# Editing a minibinder against a Cyclobacteriaceae signal-transduction protein

The target is a putative signal-transduction protein from Cyclobacteriaceae that contains cAMP-binding and CBS domains. The sequence used here may be just one domain of it.

Target sequence: MEKIKKTAEDVMSHKLVFIDGMDTVKEAVDLIRKENVNALMVKKRNQHDALGIVTVSDVIKKVYNLNMDPKEVNVFEIMTKPAIAIPYDMNIRYITRLMLRAKIQSAPVDKMGECIGMIYLNNLLHEGYLI

Starting minibinder, 72 residues: MSLEEFLRRFPDSTLIRQLREAVRADDEEAFRIIYIAILFAELGMSKAEVNGLTDEQREEARQIVLKFIEEN

The predicted pose of the binder on its target:
Amino acid sequence: MEKIKKTAEDVMSHKLVFIDGMDTVKEAVDLIRKENVNALMVKKRNQHDALGIVTVSDVIKKVYNLNMDPKEVNVFEIMTKPAIAIPYDMNIRYITRLMLRAKIQSAPVDKMGECIGMIYLNNLLHEGYLI
Amino acid sequence: MSLEEFLRRFPDSTLIRQLREAVRADDEEAFRIIYIAILFAELGMSKAEVNGLTDEQREEARQIVLKFIEEN
């Protein structure tokens, strides 16, 4: 079945991996490796809180390059919070503009306040959604 | 449709919730990113129109959102 119009929900990865902001960066790296993902969603502390996101790039830039001990750094210290979320029904052409303007490679997809998936810019290109 | 009308009609949409959060946090960069996304995706503005936006127009938009937050 061919898609004539593509939205965030149509092109997202359904694999979501969550971590607690109080977990260490070492635990984040272990989870990234175990699940084979490039980003983790950081849990809300309560129903009024925002989701965070921590990426492989965050770990490299903020821990490895600074010679910090990943066992001594917590996820909340390097995460982006609030994570910029993509509306589930946003057309793919606007998704790329938003993500590039925000300088992000990974973003959660939101549907009615719930994170339902993840968009990776490289996957959009690799899977042929763009070209 | 204007930003003010979009706020009234879709107060709980993803982008509007994020716009309000950016204002509450006094996060100008996040506000600009989300506002531009609304202009493109929801209000139908062209690249040329968006590129022509002034700081004053962005501040007017921020004040509209602040007023919306205070009233709701």

Every structure and outcome here comes from computation rather than experiment.

The site has two main parts. A target loop presents I84, A85, P87 and M90, with D110 on a nearby strand, while a target helix presents Y94, R97, L98, R101 and A102. Binder helix 2 meets the loop and strand through T14, L15, R17 and Q18. Binder helix 3 lies mostly against the target helix through I33, I36, A37, F40 and A41. Binder R32 and K47 sit near target R101 and R97, respectively.

Each trial edits the reference, meaning the best design so far, and is compared with it. The starting design is the first reference.

## 1. L15I+K47F

L15I+K47F ranks far worse than the reference. Binder L15 rests against target P87 and M90, and binder K47, on helix 4, lies near target R97. Isoleucine branches closer to the backbone, which may spoil the fit, while phenylalanine removes a like charge without supplying an opposite one. The variant cannot be placed reliably on the target, so its contacts are unknown.

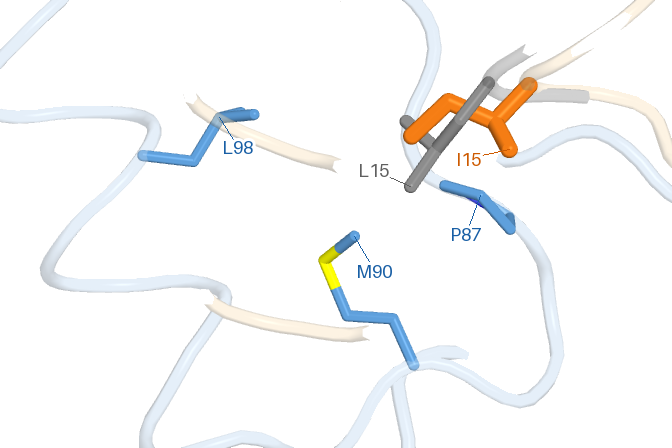
L15I near target P87, M90 and L98, with the old side chain gray, the new one orange and target residues blue. Here and below, any dashes link polar atoms that lie close in one sampled model; the description keeps to bonds found in a majority of the models.

## 2. L15I+Q18F

L15I+Q18F is predicted to weaken binding greatly. Binder Q18 hydrogen-bonds to the backbone of target A85, a bond that a phenylalanine side chain cannot make. No dependable bound arrangement emerges. Losing that bond is a plausible cause, but so is L15I, which this trial shares with the first.

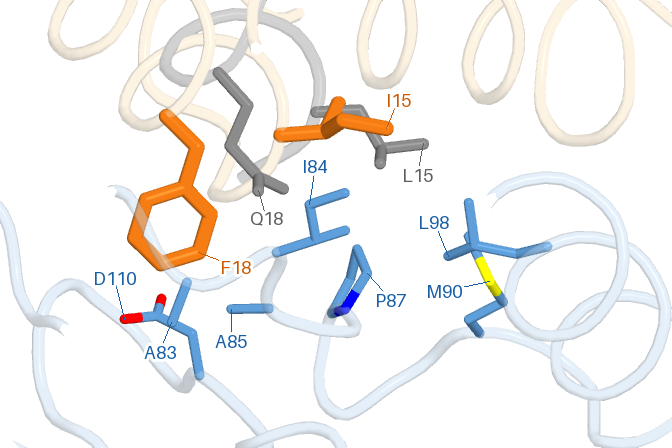
Q18F and L15I beside target I84, A85, P87 and M90.

## 3. T14M+R17Y

With T14M+R17Y, the design ranks much worse. Both original residues engage target D110, binder T14 through a hydrogen bond and binder R17 through a salt bridge. Methionine lacks the hydroxyl and tyrosine lacks the charge, so the pair probably dismantles a polar anchor. The modelled complex is too uncertain to confirm this.

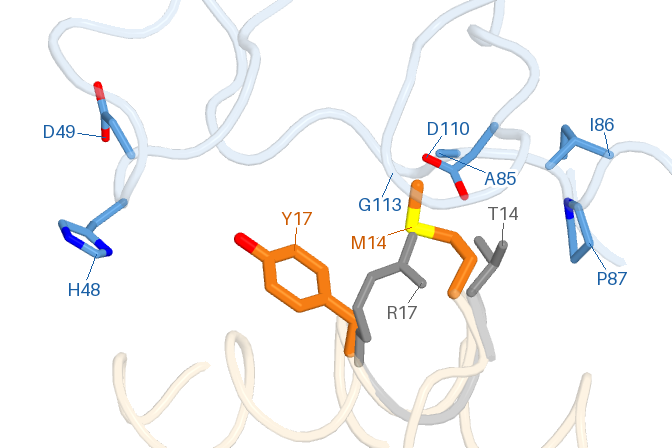
T14M and R17Y, laid onto the reference's pose, near target A85, P87 and D110.

## 4. I33L+F40L

I33L+F40L brings a large predicted loss of binding. On helix 3, binder I33 touches target I84 and A102, while binder F40 lies against target Y94 and R97. Both positions stay hydrophobic, yet the binder no longer finds a clear placement. Side-chain shape may therefore matter, although the two effects cannot be separated here.

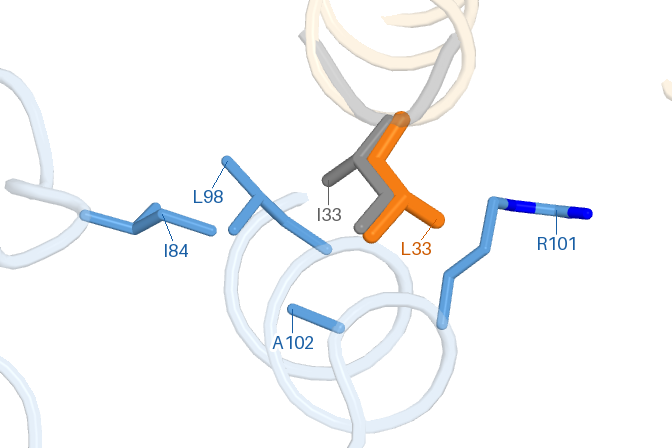
I33L, superimposed on the reference's pose, among target I84, L98, R101 and A102.

## 5. I33K+F40Y

The pair I33K+F40Y ranks far worse. Lysine brings a charge to the spot where binder I33 meets nonpolar target I84 and A102, and burying an unpaired charge is usually costly. Tyrosine keeps the ring at binder position 40 and adds a hydroxyl. Chemistry casts more suspicion on lysine, but there is no trustworthy structure to check.

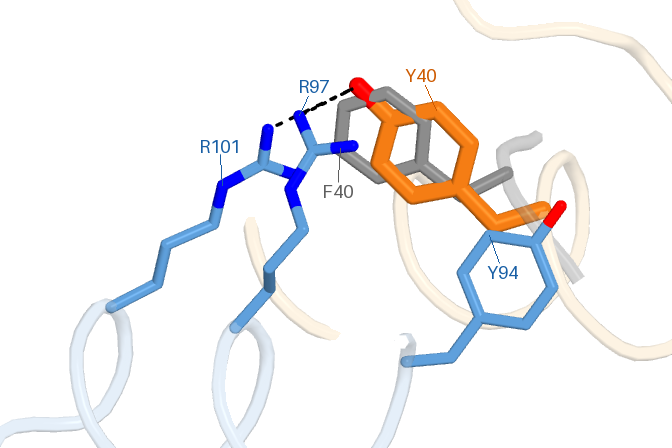
F40Y beside target Y94, R97 and R101.

## 6. I33M+A41V

I33M+A41V is expected to weaken binding sharply. Methionine replaces binder I33 with a longer, more flexible chain. Binder A41 sits against target Y94, where valine adds bulk and is also less suited to a helix. Either change could disturb how helix 3 seats, and the variant's binding mode is unresolved.

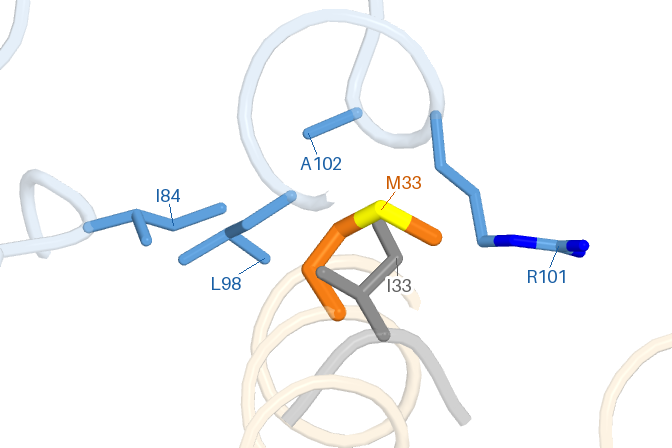
I33M among target I84, L98, R101 and A102.

## 7. E21W+R32Y

After E21W+R32Y, the ranking is much worse. Binder E21, on helix 2, only grazes target P82, and binder R32, on helix 3, sits near the like charge of target R101. Neither looks like an anchor, yet with aromatic residues at both positions the binder has no reliable placement. The old contacts do not explain this result.

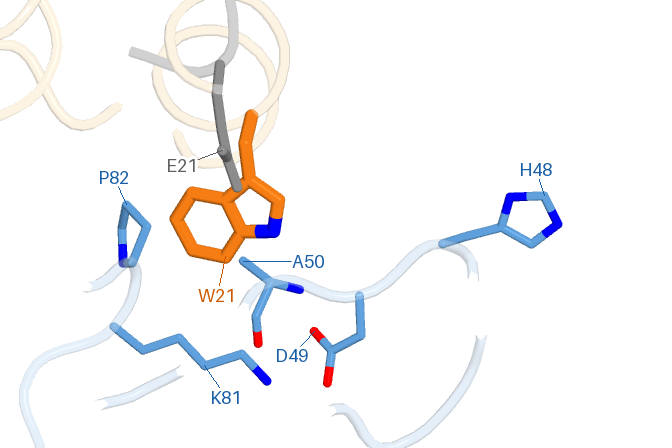
E21W near target H48, A50, K81 and P82.

## 8. T14S+L15S

T14S+L15S greatly weakens predicted binding. Serine keeps the hydroxyl of binder T14 but drops a methyl group from a residue that touches target A85 and P87. At binder position 15, it removes most of the nonpolar surface offered to target P87 and M90. Lost packing is a reasonable inference, though the new contacts cannot be determined.

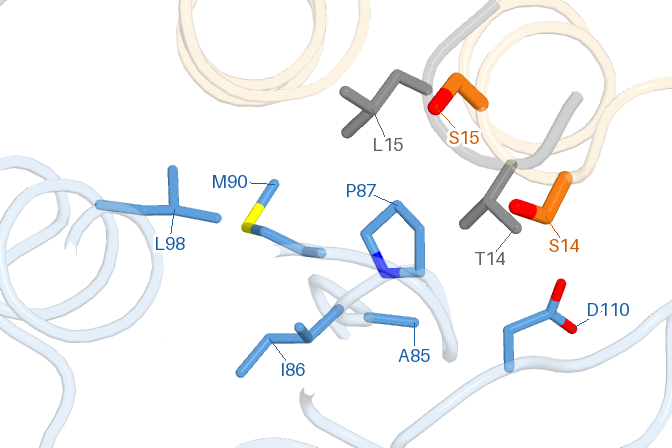
T14S and L15S beside target A85, P87, M90 and D110.

## 9. T14I+K47E

The T14I+K47E variant ranks far worse. Isoleucine cannot reproduce the hydrogen bond from binder T14 to target D110. Glutamate at binder position 47 could in principle attract target R97, but no convincing complex forms in the model. Any benefit from reversing that charge may be hidden by the other edit.

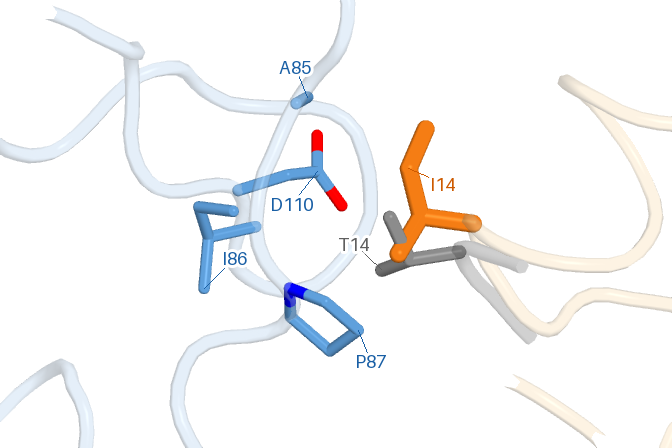
T14I near target A85, I86, P87 and D110.

## 10. F40L+K47D

F40L+K47D is predicted to strengthen binding, and both edits pass into the new reference. Where binder K47 placed one positive charge beside another, D47 packs against target R97 and forms a salt bridge with it. Binder L40 keeps the contacts with target Y94 and R97. Further along helix 4, unedited binder N51 gains a hydrogen bond to target R101.

Charge pairing is the likeliest explanation, although neither edit is tested alone. The similar reversal in trial 9 may have been undone by T14I or by glutamate's extra length. Because F40L is tolerated here, I33L also becomes the stronger suspect in trial 4.

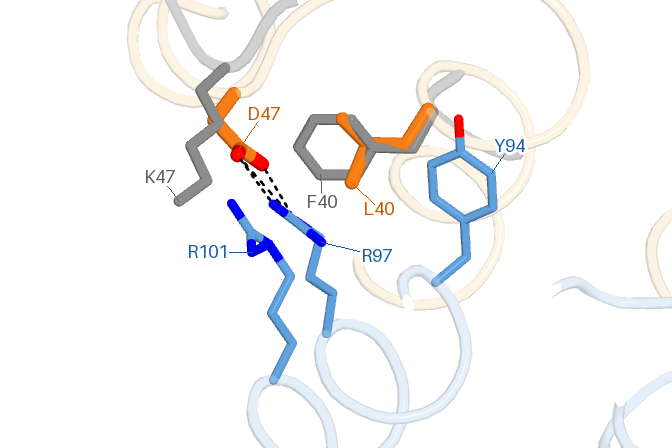
F40L and K47D beside target Y94, R97 and R101.

## 11. L40A+S46T

L40A+S46T ranks far worse than the new reference. Binder L40 reaches target Y94 and R97, whereas alanine merely brushes Y94. Binder position 46, in a loop, makes no lasting contact as either serine or threonine. Elsewhere, binder N51 loses its hydrogen bond to target R101, and binder R32 is no longer close to that residue. Shrinking position 40 probably loosens this side of the interface, though a loop effect remains possible.

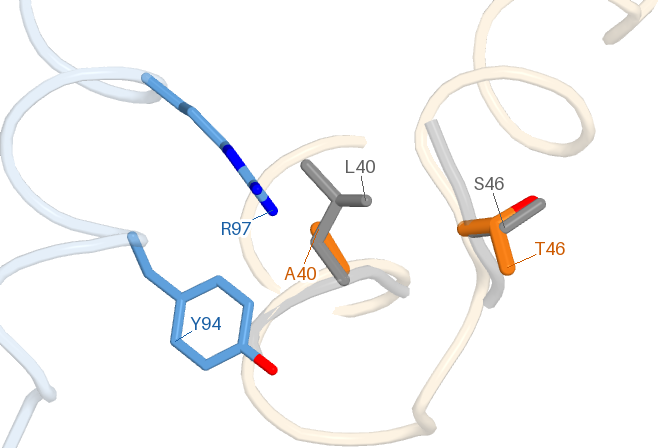
L40A and S46T with target Y94 and R97.

## 12. E21K+D47N

For E21K+D47N, predicted binding is much weaker. Asparagine is about the size of aspartate but neutral, so it cannot keep the salt bridge from binder D47 to target R97. Lysine reverses the charge at binder position 21, on the fringe of the site by target P82. The missing bridge is a plausible cause, but the variant's placement is uncertain and neither edit is isolated.

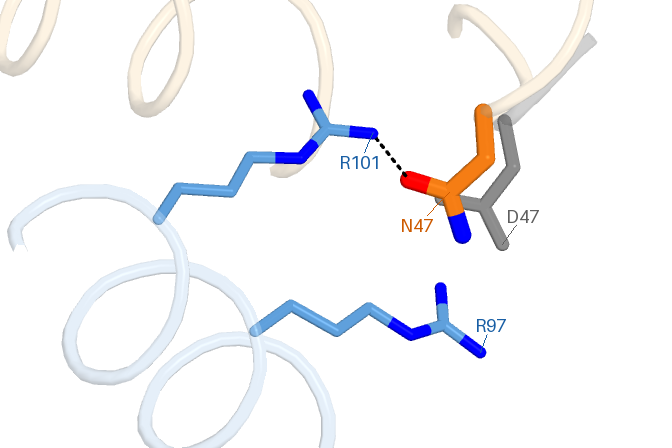
D47N near target R97 and R101.

## 13. L15Y+A37L

Combining L15Y+A37L gives a far worse ranking. Binder L15 already contacts target P87 and M90, and the small binder A37 lies against target L98. Both edits add volume where the surfaces already meet. Crowding is a likely problem, although the model offers no firm geometry in which to see it.

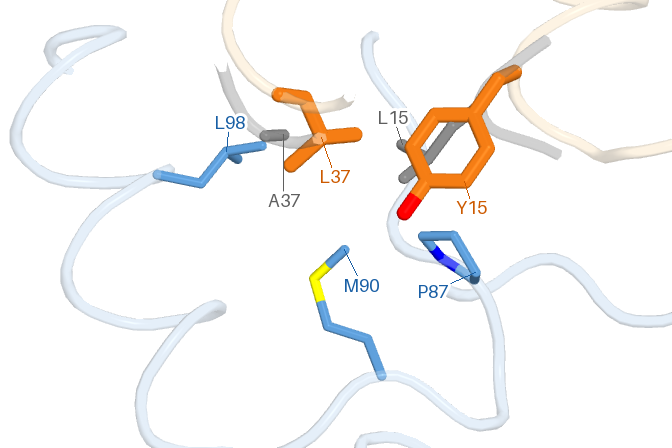
L15Y and A37L beside target P87, M90 and L98.

## 14. T14G+E21L

T14G+E21L is predicted to weaken binding severely. Glycine removes the side chain through which binder T14 touches target A85 and P87 and hydrogen-bonds to target D110. It also tends to destabilize helices. With no well-defined complex, the contribution of leucine at binder position 21 is unknown.

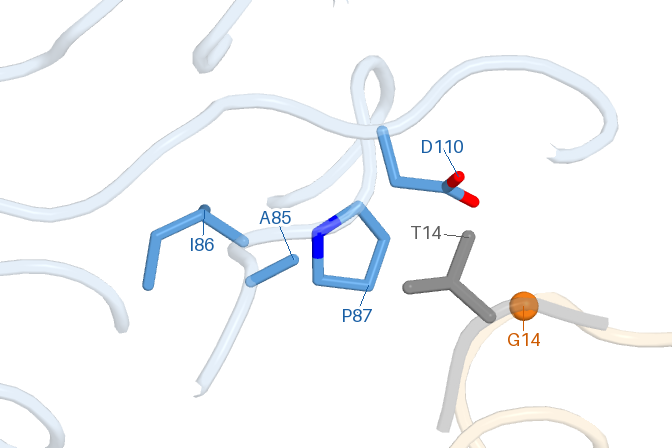
T14G near target A85, I86, P87 and D110.

## 15. I33W+N51E

I33W+N51E ranks much worse. In the reference, binder I33 touches target I84, R101 and A102; tryptophan keeps the last two but loses I84. Binder E51 forms a salt bridge with target R101 in place of the earlier hydrogen bond. Meanwhile, binder L15 loses target M90, binder I36 loses target R101, and binder R32 no longer lies near that arginine. The large ring may disrupt packing across the site, at a cost the new salt bridge does not repay.

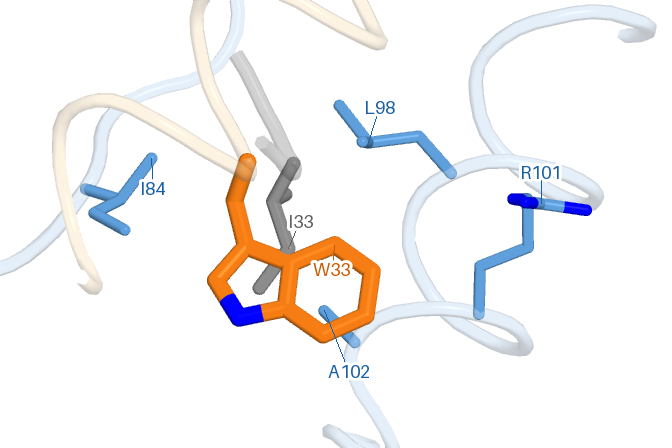
I33W among target I84, L98, R101 and A102.

## 16. E21R+A30I

E21R+A30I ranks better and becomes the reference. Binder E21 scarcely reached target P82, but the longer arginine lies against both target A50 and P82. On helix 3, binder A30 had no persistent contact, while isoleucine reaches target I84, a natural hydrophobic partner. Both edits appear to extend the interface, so neither can take sole credit. Tryptophan, lysine and leucine at binder position 21 each came with a different second edit, which leaves open whether arginine is special.

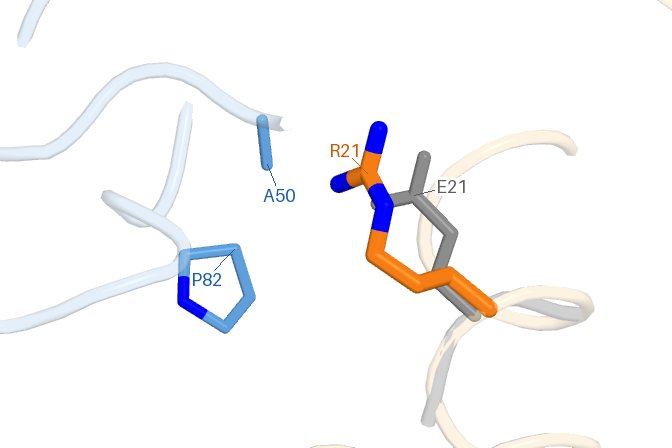
E21R beside target A50 and P82.

## The final design

The best design overall carries E21R+A30I+F40L+K47D. It ranks far better than the start, and its interface is predicted with confidence.

Final sequence: MSLEEFLRRFPDSTLIRQLRRAVRADDEEIFRIIYIAILLAELGMSDAEVNGLTDEQREEARQIVLKFIEEN

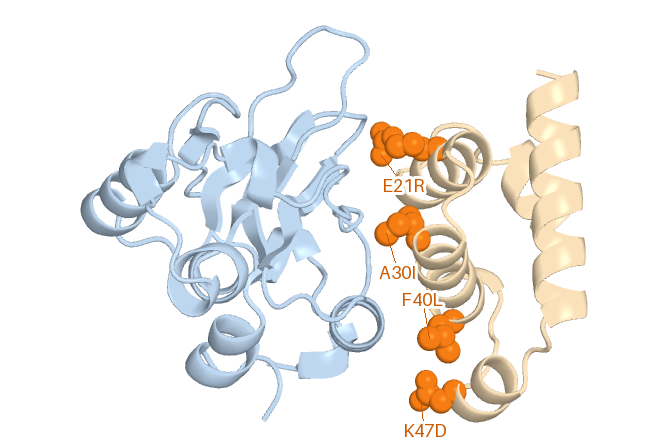
The whole final complex, with the target pale blue, the binder pale orange and side chains that differ from the start as orange spheres.

## What this target wants from a binder

Along the target loop and strand, the predictions favor keeping helix 2's polar anchors: binder T14 and R17 for target D110, and binder Q18 for the backbone of target A85. Around them, they favor leucine at binder position 15, along with the added reach of binder R21 toward target A50 and P82 and of binder I30 toward target I84.

Against the target helix, the favored binder surface combines medium hydrophobic residues (I33, I36 and L40) with small ones (A37 and A41). The target's arginines are best served in these models by an acidic binder D47 opposite R97 and a hydrogen-bonding binder N51 opposite R101.

The predictions disfavor designs that remove partners of target D110, replace binder L15 or I33, enlarge binder A37 or A41, shrink binder L40 to alanine, or neutralize binder D47. Since every trial pairs two edits, each of these single-position preferences remains an inference.